Designing an antibody against a dinitrogenase iron-molybdenum cofactor biosynthesis protein

The chemical problem was to fit antibody loops to a surface that mixed acidic, basic, amide and hydrophobic side chains across a strand, a helix and nearby loops. Polar groups that give up water at such an interface generally need new partners. The target was a dinitrogenase iron-molybdenum cofactor biosynthesis protein from Bacteroidales, and the binder was an antibody Fv. All structures and binding outcomes here were predicted from models of the complex, and none was measured.

Target sequence: MKVAITSSGKELTSLPDKRFGRCNYFVIYDTENDSVEVVDNPNRDHNEGAGPAAVQLIASKGAGKIITGHLGDKAATVAKRLGMEMTPLDDNQRSVEEVIQMIRQNN

Starting heavy and light chains: VH: QVQLQHSGGGLEQPGGSLRISCAASGFDVLRHRMSWVRQAPGKGLQWVSTIAAVSSSAHYADSVRGRFTVSRDTSKNMVYLQMNSLRVEDTALYYCVKEGGKNDFWGQGTLVTVSS VL: DIQMTQSPATLSVSPGETVTLSCRASQSVRKRVAWYRHKAGQAPMILVSGASNRGSGAPARFSGSGYGTEFTLTITSLQSEDFAVYYCLQDFNFPYTFGQGTKVEVK

Backbone model:
């Protein structure tokens, strides 16, 4: 399964981005082959519809799960329609790499 | 097809330095955790180092921390292990490993001998 | 550091037998254990990952089980290429650690 994690930077030592639709990057982690892809988020600069567009972007990468700080109502509706799971990333000081390690430890 | 080709092994004196290399084909070394594992003569397998996917974040066995540095060159699709302050106990066959879920891939290994 | 202890150290058996190898972790590693077969002159071959997931190239006669601290590898109908050294590895936490190995030799 592929998991999309919002990231504030390109490096996995970055903190997750608390924003979803306007996050700087998405990190796509594949739990089946342990691969990582960093995807730039062009939707950050959109005047409107950034959340739903971001869901479509990560869906095009094959993501079935979203890990993010905040997911707006419109984005959540699209994610649910696509059958995606959502896990909130609360007040947490873990880097993206540490989130990936926690995913690995539970698989 | 995934392939890992070793180079750079050989004989060194204690206190010397050596860089061993692993050339990858069939996948992008940036996207995967890459590890070094060694086997000293007559001993079992020992994990040495792992470089994280996407970043320069790395982890080391206590016996090599501060002396060895793992790195990658994405333009050449290569992984390196820089070995400084070599000790006799670093004598081993060194394997480069692509970590990948159900299937990891191992190079053939390269021999490093540290002897006076 | 997490210690991995394998038993027995050596096992003398005939072709066609069914054998079970054991690996014990000094603390819980959940299911993060891999098993390798290492034949002289060859690179180690992964047989099992995540305690029970058979590697895509591993023969069907290999199976793994376990969770927490106790893990086993079972080889049914032992073949000539199975006379080798077997290692377990925990990849739960750094530093990753191998067991000391079990040598399976012909009686």
């Amino acid at each position: 399964m592929k998991v999309a994690i919002t990231s504030s930077g390109k490096e996995l030592t970055s903190l997750p981005d608390k924003r979803f639709g306007r996050c700087n990057y998405f990190v796509i982690y594949d739990t089946e082959n342990d691969s990582v892809e960093v995807v730039d988020n062009p939707n950050r600069d959109h005047n409107e519809g950034a959340g739903p567009a971001a869901v479509q972007l990560i869906a095009s990468k094959g993501a079935g799960k979203i890990i993010t700080g905040h997911l707006g109502d419109k984005a959540a509706t699209v994610a649910k329609r696509l059958g995606m799971e959502m896990t909130p990333l609360d007040d947490n000081q873990r880097s993206v790499e540490e989130v990936i390690q926690m995913i690995r430890q539970n698989n | 097809q995934v392939q890992l080709q070793h180079s750079g092994g050989g004989l060194e004196q204690p206190g010397g330095s050596l860089r061993i290399s692993c050339a990858a084909s069939g996948f992008d070394v940036l996207r995967h955790r890459m590890s070094w594992v060694r086997q000293a003569p007559g001993k079992g397998l020992q994990w040495v180092s792992t470089i994280a996917a996407v970043s320069s974040s790395a982890h080391y066995a206590d016996s090599v921390r501060g002396r060895f540095t793992v790195s990658r060159d994405t333009s050449k699709n290569m992984v390196y292990l820089q070995m400084n302050s070599l000790r006799v106990e670093d004598t081993a066959l060194y394997y480069c490993v692509k970590e990948g879920g159900k299937n990891d891939f191992w190079g053939q290994g390269t021999l490093v001998t540290v002897s006076s | 550091d997490i210690q991995m202890t394998q038993s027995p150290a050596t096992l003398s058996v005939s072709p066609g037998e069914t054998v079970t190898l054991s690996c014990r972790a000094s603390q819980s590693v959940r299911k993060r254990v891999a098993w390798y077969r290492h034949k002289a002159g060859q690179a180690p071959m992964i047989l099992v990952s995540g305690a029970s997931n058979r590697g895509s190239g591993a023969p069907a006669r290999f199976s793994g089980s376990g969770y927490g601290t106790e893990f086993t590898l079972t080889i049914t109908s032992l073949q000539s290429e199975d006379f080798a050294v077997y290692y377990c590895l925990q990849d739960f936490n750094f530093p990753y650690t191998f067991g000391q190995g079990t040598k399976v030799e012909v009686k």

Numbering ran sequentially along each chain, without an antibody numbering scheme. Each mutant was made from, and compared with, the best design so far, called the working design.

1. The bottom line on R to G at heavy position 33 was poorer predicted binding. The arginine had formed a salt bridge with target D34 and packed against target R104, despite their shared charge. Glycine kept no steady contact, and a new hydrogen bond from heavy S55 to target E97 apparently did not compensate. The starting design stayed.

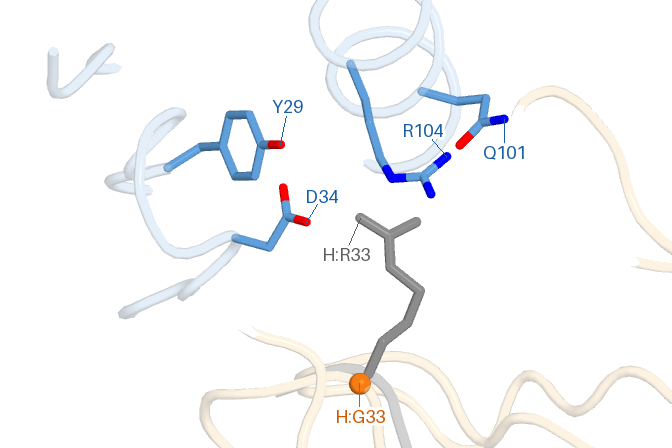
Heavy R to G at position 33 near target D34, Q101 and R104, with the old side chain gray, the new one orange and target residues blue. The close-ups each come from a single predicted structure, whose polar contacts are dashed; a bond that most other predictions lack is treated as absent in the text.

2. All told, the mutant with V to F at heavy position 54 was predicted to bind more strongly. Valine in this CDR-H2 position had rested on target L12, V36 and V38. Phenylalanine kept those contacts and added a backbone hydrogen bond with L12, while heavy A52 came against target E97. The larger ring probably covered the hydrophobic patch better. This mutant became the working design.

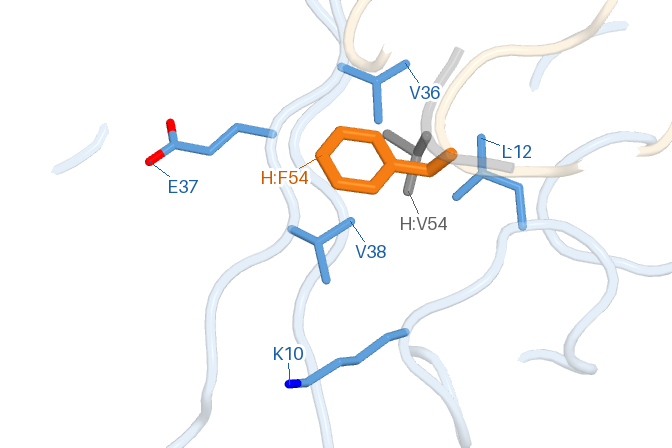
Heavy V to F at position 54, with target L12, V36 and V38.

3. Changing S to G at heavy position 57 yielded predicted binding comparable to the working design's. Serine's hydrogen bond to target E97 disappeared, but heavy H59 formed one instead, suggesting that the glutamate could switch partners. Serine was retained.

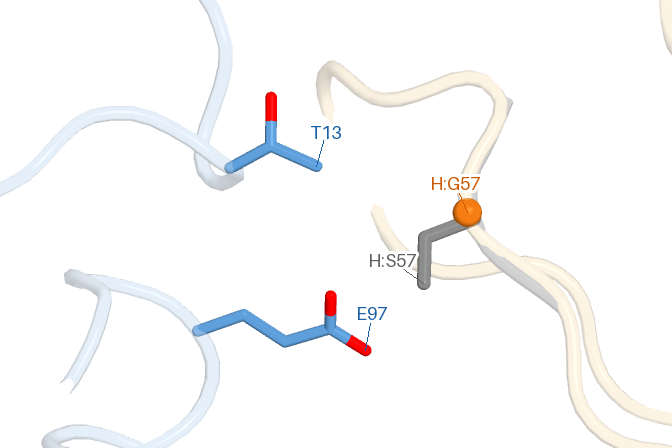
Heavy S to G at position 57, with target T13 and E97.

4. For S to Y at heavy position 57, the computed verdict was neutral. Tyrosine traded the hydrogen bond for packing against target T13 and E97. With both glycine and tyrosine tolerated, this position seemed to care little about size. The mutation was not kept.

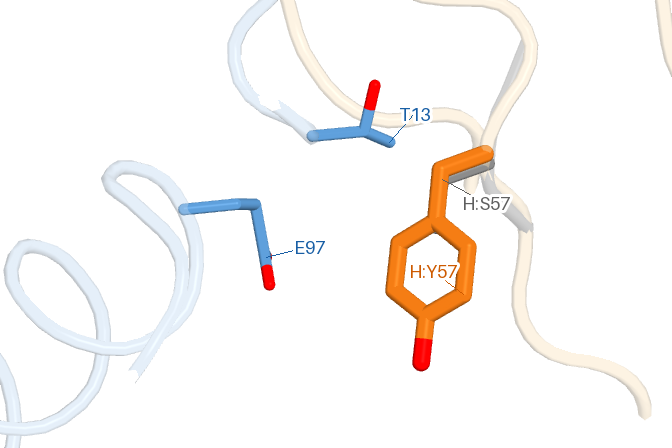
Heavy S to Y at position 57, beside target T13 and E97.

5. Y to H at light position 96 left predicted binding essentially unaffected. The tyrosine in CDR-L3 had hydrogen-bonded to target R104, whereas histidine made no lasting contact. Light D91 also lost its salt bridge to R104, although light R32 was no longer close to that like charge. These effects may have offset each other. Tyrosine stayed.

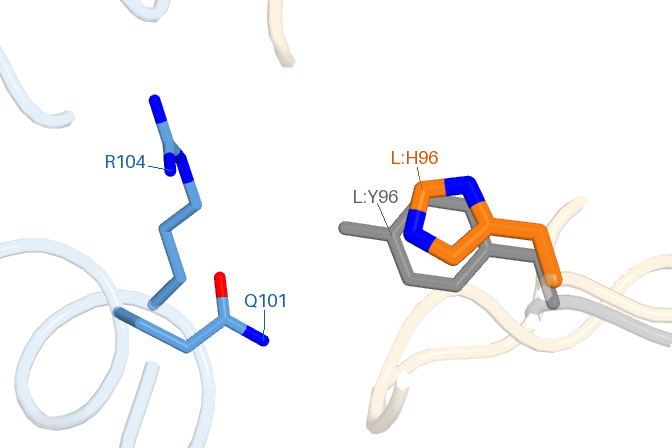
Light Y to H at position 96, with target Q101 and R104.

6. Overall, the mutant with D to M at light position 91 was predicted to bind far more weakly. Aspartate had held target R104 through a salt bridge and a backbone hydrogen bond, while uncharged methionine only grazed it. Light R32 also lost its hydrogen bond to the backbone of target N107, and a new salt bridge between heavy E99 and R104 brought no rescue. Since mutant 5 had tolerated losing the D91 salt bridge, the wider disruption probably mattered here. Aspartate was retained.

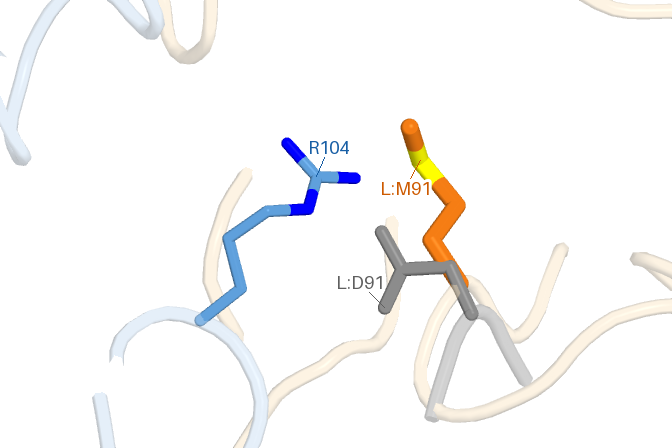
Light D to M at position 91, with target R104.

7. Changing R to F at heavy position 31 yielded a much looser binder in the model. The backbone hydrogen bond with target V36 survived, but packing against target E37 did not. Heavy K102 also lost its backbone bond with target E32, and light R32 its packing on target R104 and Q105. A rigid ring may have suited this acidic neighborhood less well than a flexible cation. The mutant was discarded.

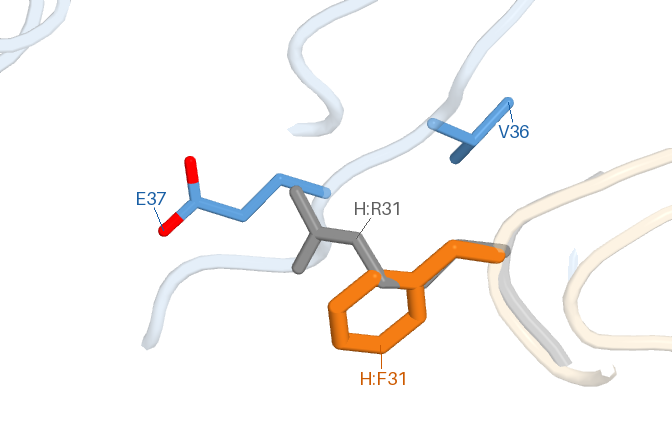
Heavy R to F at position 31, with target V36 and E37.

8. For Y to W at light position 96, the predicted verdict was unfavorable. Tryptophan replaced the hydrogen bond to target R104 with a glancing contact, and light R32 stopped packing on that arginine. Histidine had given up the same bond without penalty, so the indole's bulk was the likelier cause. The working design was unchanged.

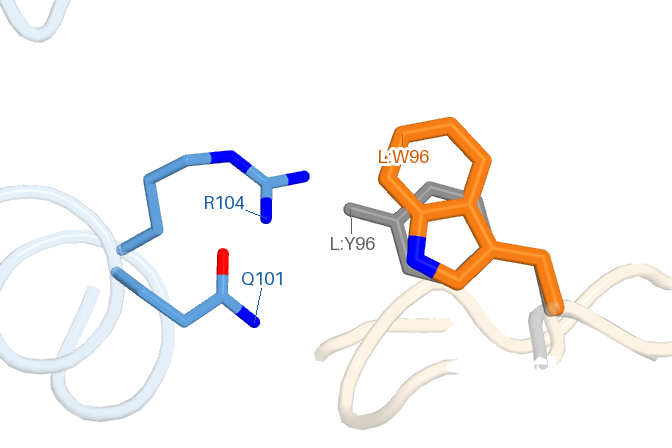
Light Y to W at position 96, near target Q101 and R104.

9. The result of H to S at heavy position 32 was poorer computed binding. Histidine had lain against target S35, whereas the shorter serine merely brushed target D34. Light R32 again lost its packing on target R104. The ring probably helped seat CDR-H1 on the strand, and it was retained.

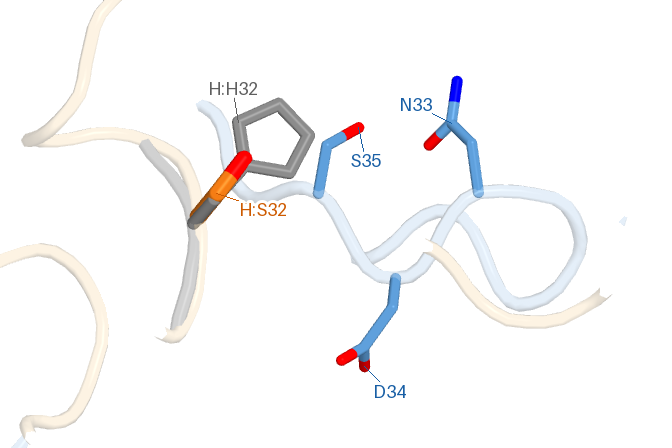
Heavy H to S at position 32, with target N33, D34 and S35.

10. On balance, the mutant with N to D at light position 93 was predicted to bind about as before. Asparagine had hydrogen-bonded to target Q105, while aspartate made only slight contact with target Q101 and Q105. That bond appeared dispensable, but the mutation offered no gain and was dropped.

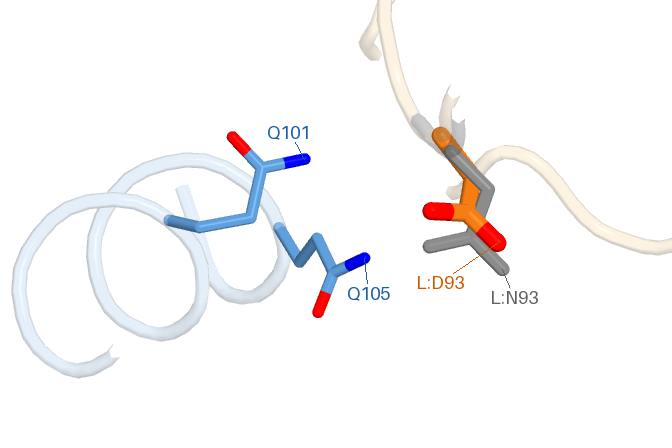
Light N to D at position 93, with target Q101 and Q105.

11. Changing R to Y at heavy position 31 yielded a far looser predicted binder. Like phenylalanine, tyrosine kept the backbone bond with target V36 and lost the packing on target E37. No other contacts changed, so the size of the penalty was not fully explained, though the missing positive charge may have contributed. Arginine stayed.

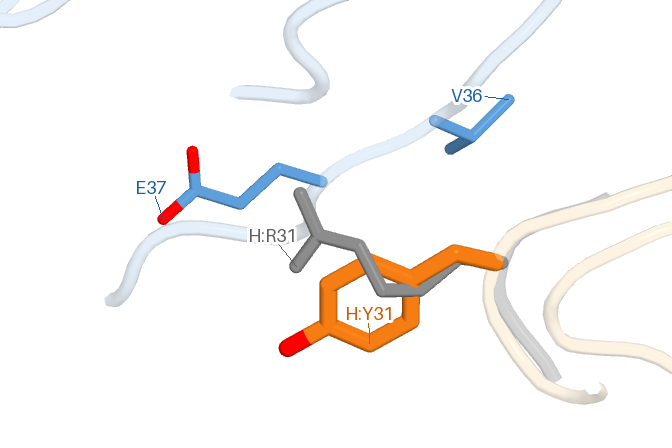
Heavy R to Y at position 31, beside target V36 and E37.

12. For A to L at heavy position 52, the computed verdict was favorable. Leucine packed on target E97, as alanine had, but the surrounding contacts shifted. Heavy S55 gained a hydrogen bond to E97, heavy E99 formed a salt bridge with target R104, and heavy R33 exchanged its salt bridge with target D34 for a hydrogen bond to target Q101. The larger side chain may have settled the heavy chain against the helix. This mutant became the working design.

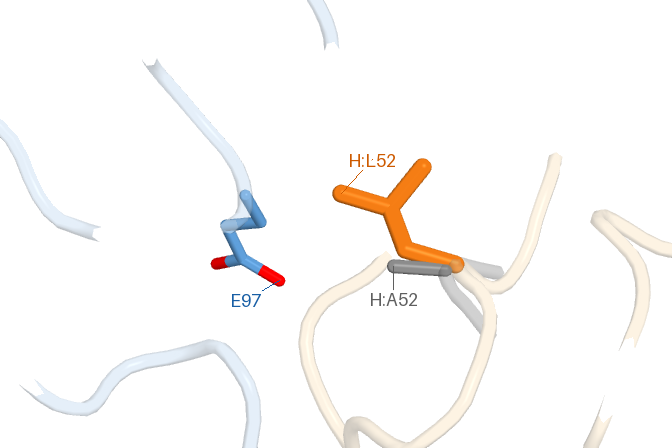
Heavy A to L at position 52, with target E97.

13. The bottom line on F back to V at heavy position 54 was poorer predicted binding. Valine still touched target L12 and V36 but lost target V38 and the backbone bond with L12. Heavy R31 gained a salt bridge with target E37, which evidently fell short of replacing them. The ring thus appeared useful alongside heavy L52 too, and it was kept.

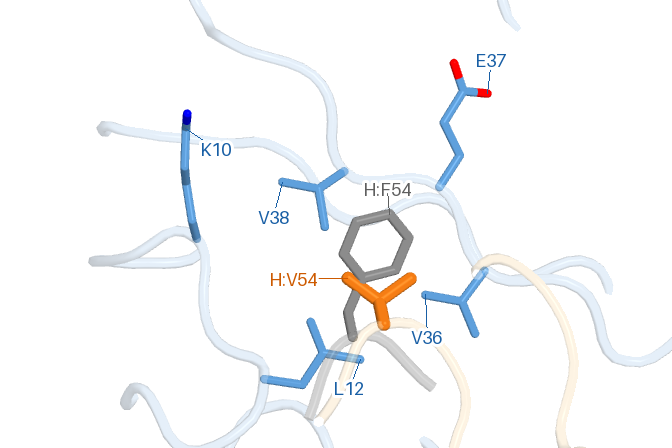
Heavy F to V at position 54, with target L12, V36, E37 and V38.

14. All told, the mutant with F to Y at light position 92 was expected to bind much the same. Both residues packed on target Q105 and used their backbone to hydrogen-bond with target Q101 and Q105. The added hydroxyl found no target partner, and phenylalanine stayed.

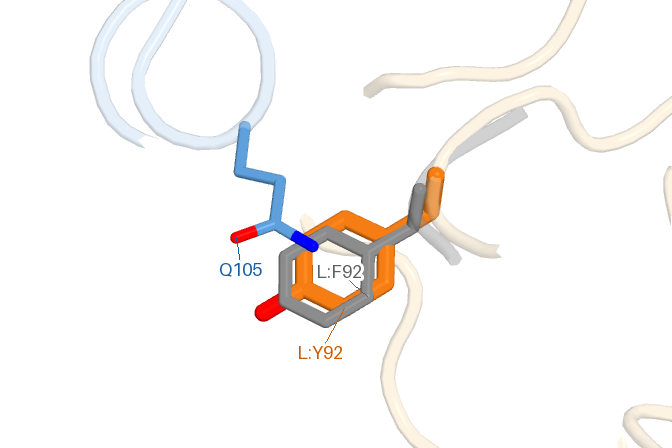
Light F to Y at position 92, with target Q105.

15. Changing F to W at heavy position 54 yielded predicted binding on a par with the working design's. Tryptophan preserved the packing on target L12, V36 and V38 and the backbone bond with L12. It added a hydrogen bond to the V36 backbone, but heavy S55 and S57 lost theirs to target E97, perhaps cancelling the gain. Phenylalanine was retained.

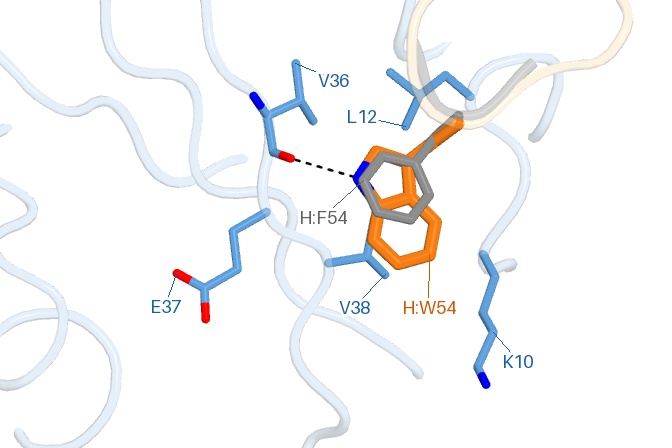
Heavy F to W at position 54, among target L12, V36 and V38.

The best design overall was mutant 12, carrying V to F at heavy position 54 and A to L at heavy position 52. It was predicted to bind better than the starting design, and its interface was modelled with confidence.

Final heavy and light chains: VH: QVQLQHSGGGLEQPGGSLRISCAASGFDVLRHRMSWVRQAPGKGLQWVSTILAFSSSAHYADSVRGRFTVSRDTSKNMVYLQMNSLRVEDTALYYCVKEGGKNDFWGQGTLVTVSS VL: DIQMTQSPATLSVSPGETVTLSCRASQSVRKRVAWYRHKAGQAPMILVSGASNRGSGAPARFSGSGYGTEFTLTITSLQSEDFAVYYCLQDFNFPYTFGQGTKVEVK

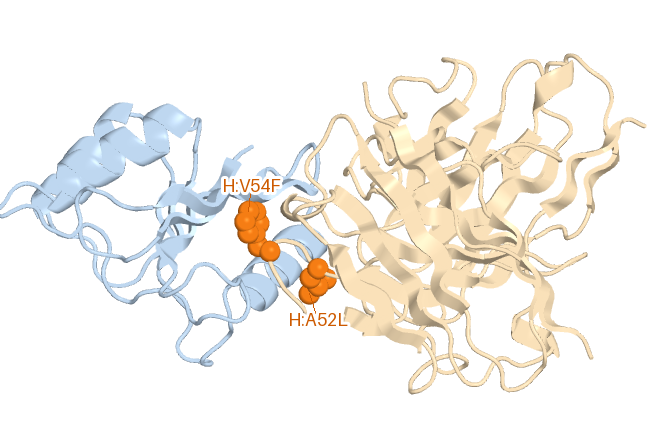
The whole final complex, with the target pale blue, the binder pale orange and side chains that differ from the start shown as orange spheres.

For this target, the predictions favored an aromatic side chain, F or W, at heavy 54 over target L12, V36 and V38, and leucine over alanine at heavy 52 against target E97. They favored keeping heavy R31 and H32 along the target strand, and heavy R33 and light D91 beside target R104. Heavy 57 and light 92 and 93 tolerated the substitutions tried, and light 96 accepted histidine. The models argued most strongly against F or Y at heavy 31 and methionine at light 91, and also against shrinking heavy 32, 33 or 54 or placing tryptophan at light 96.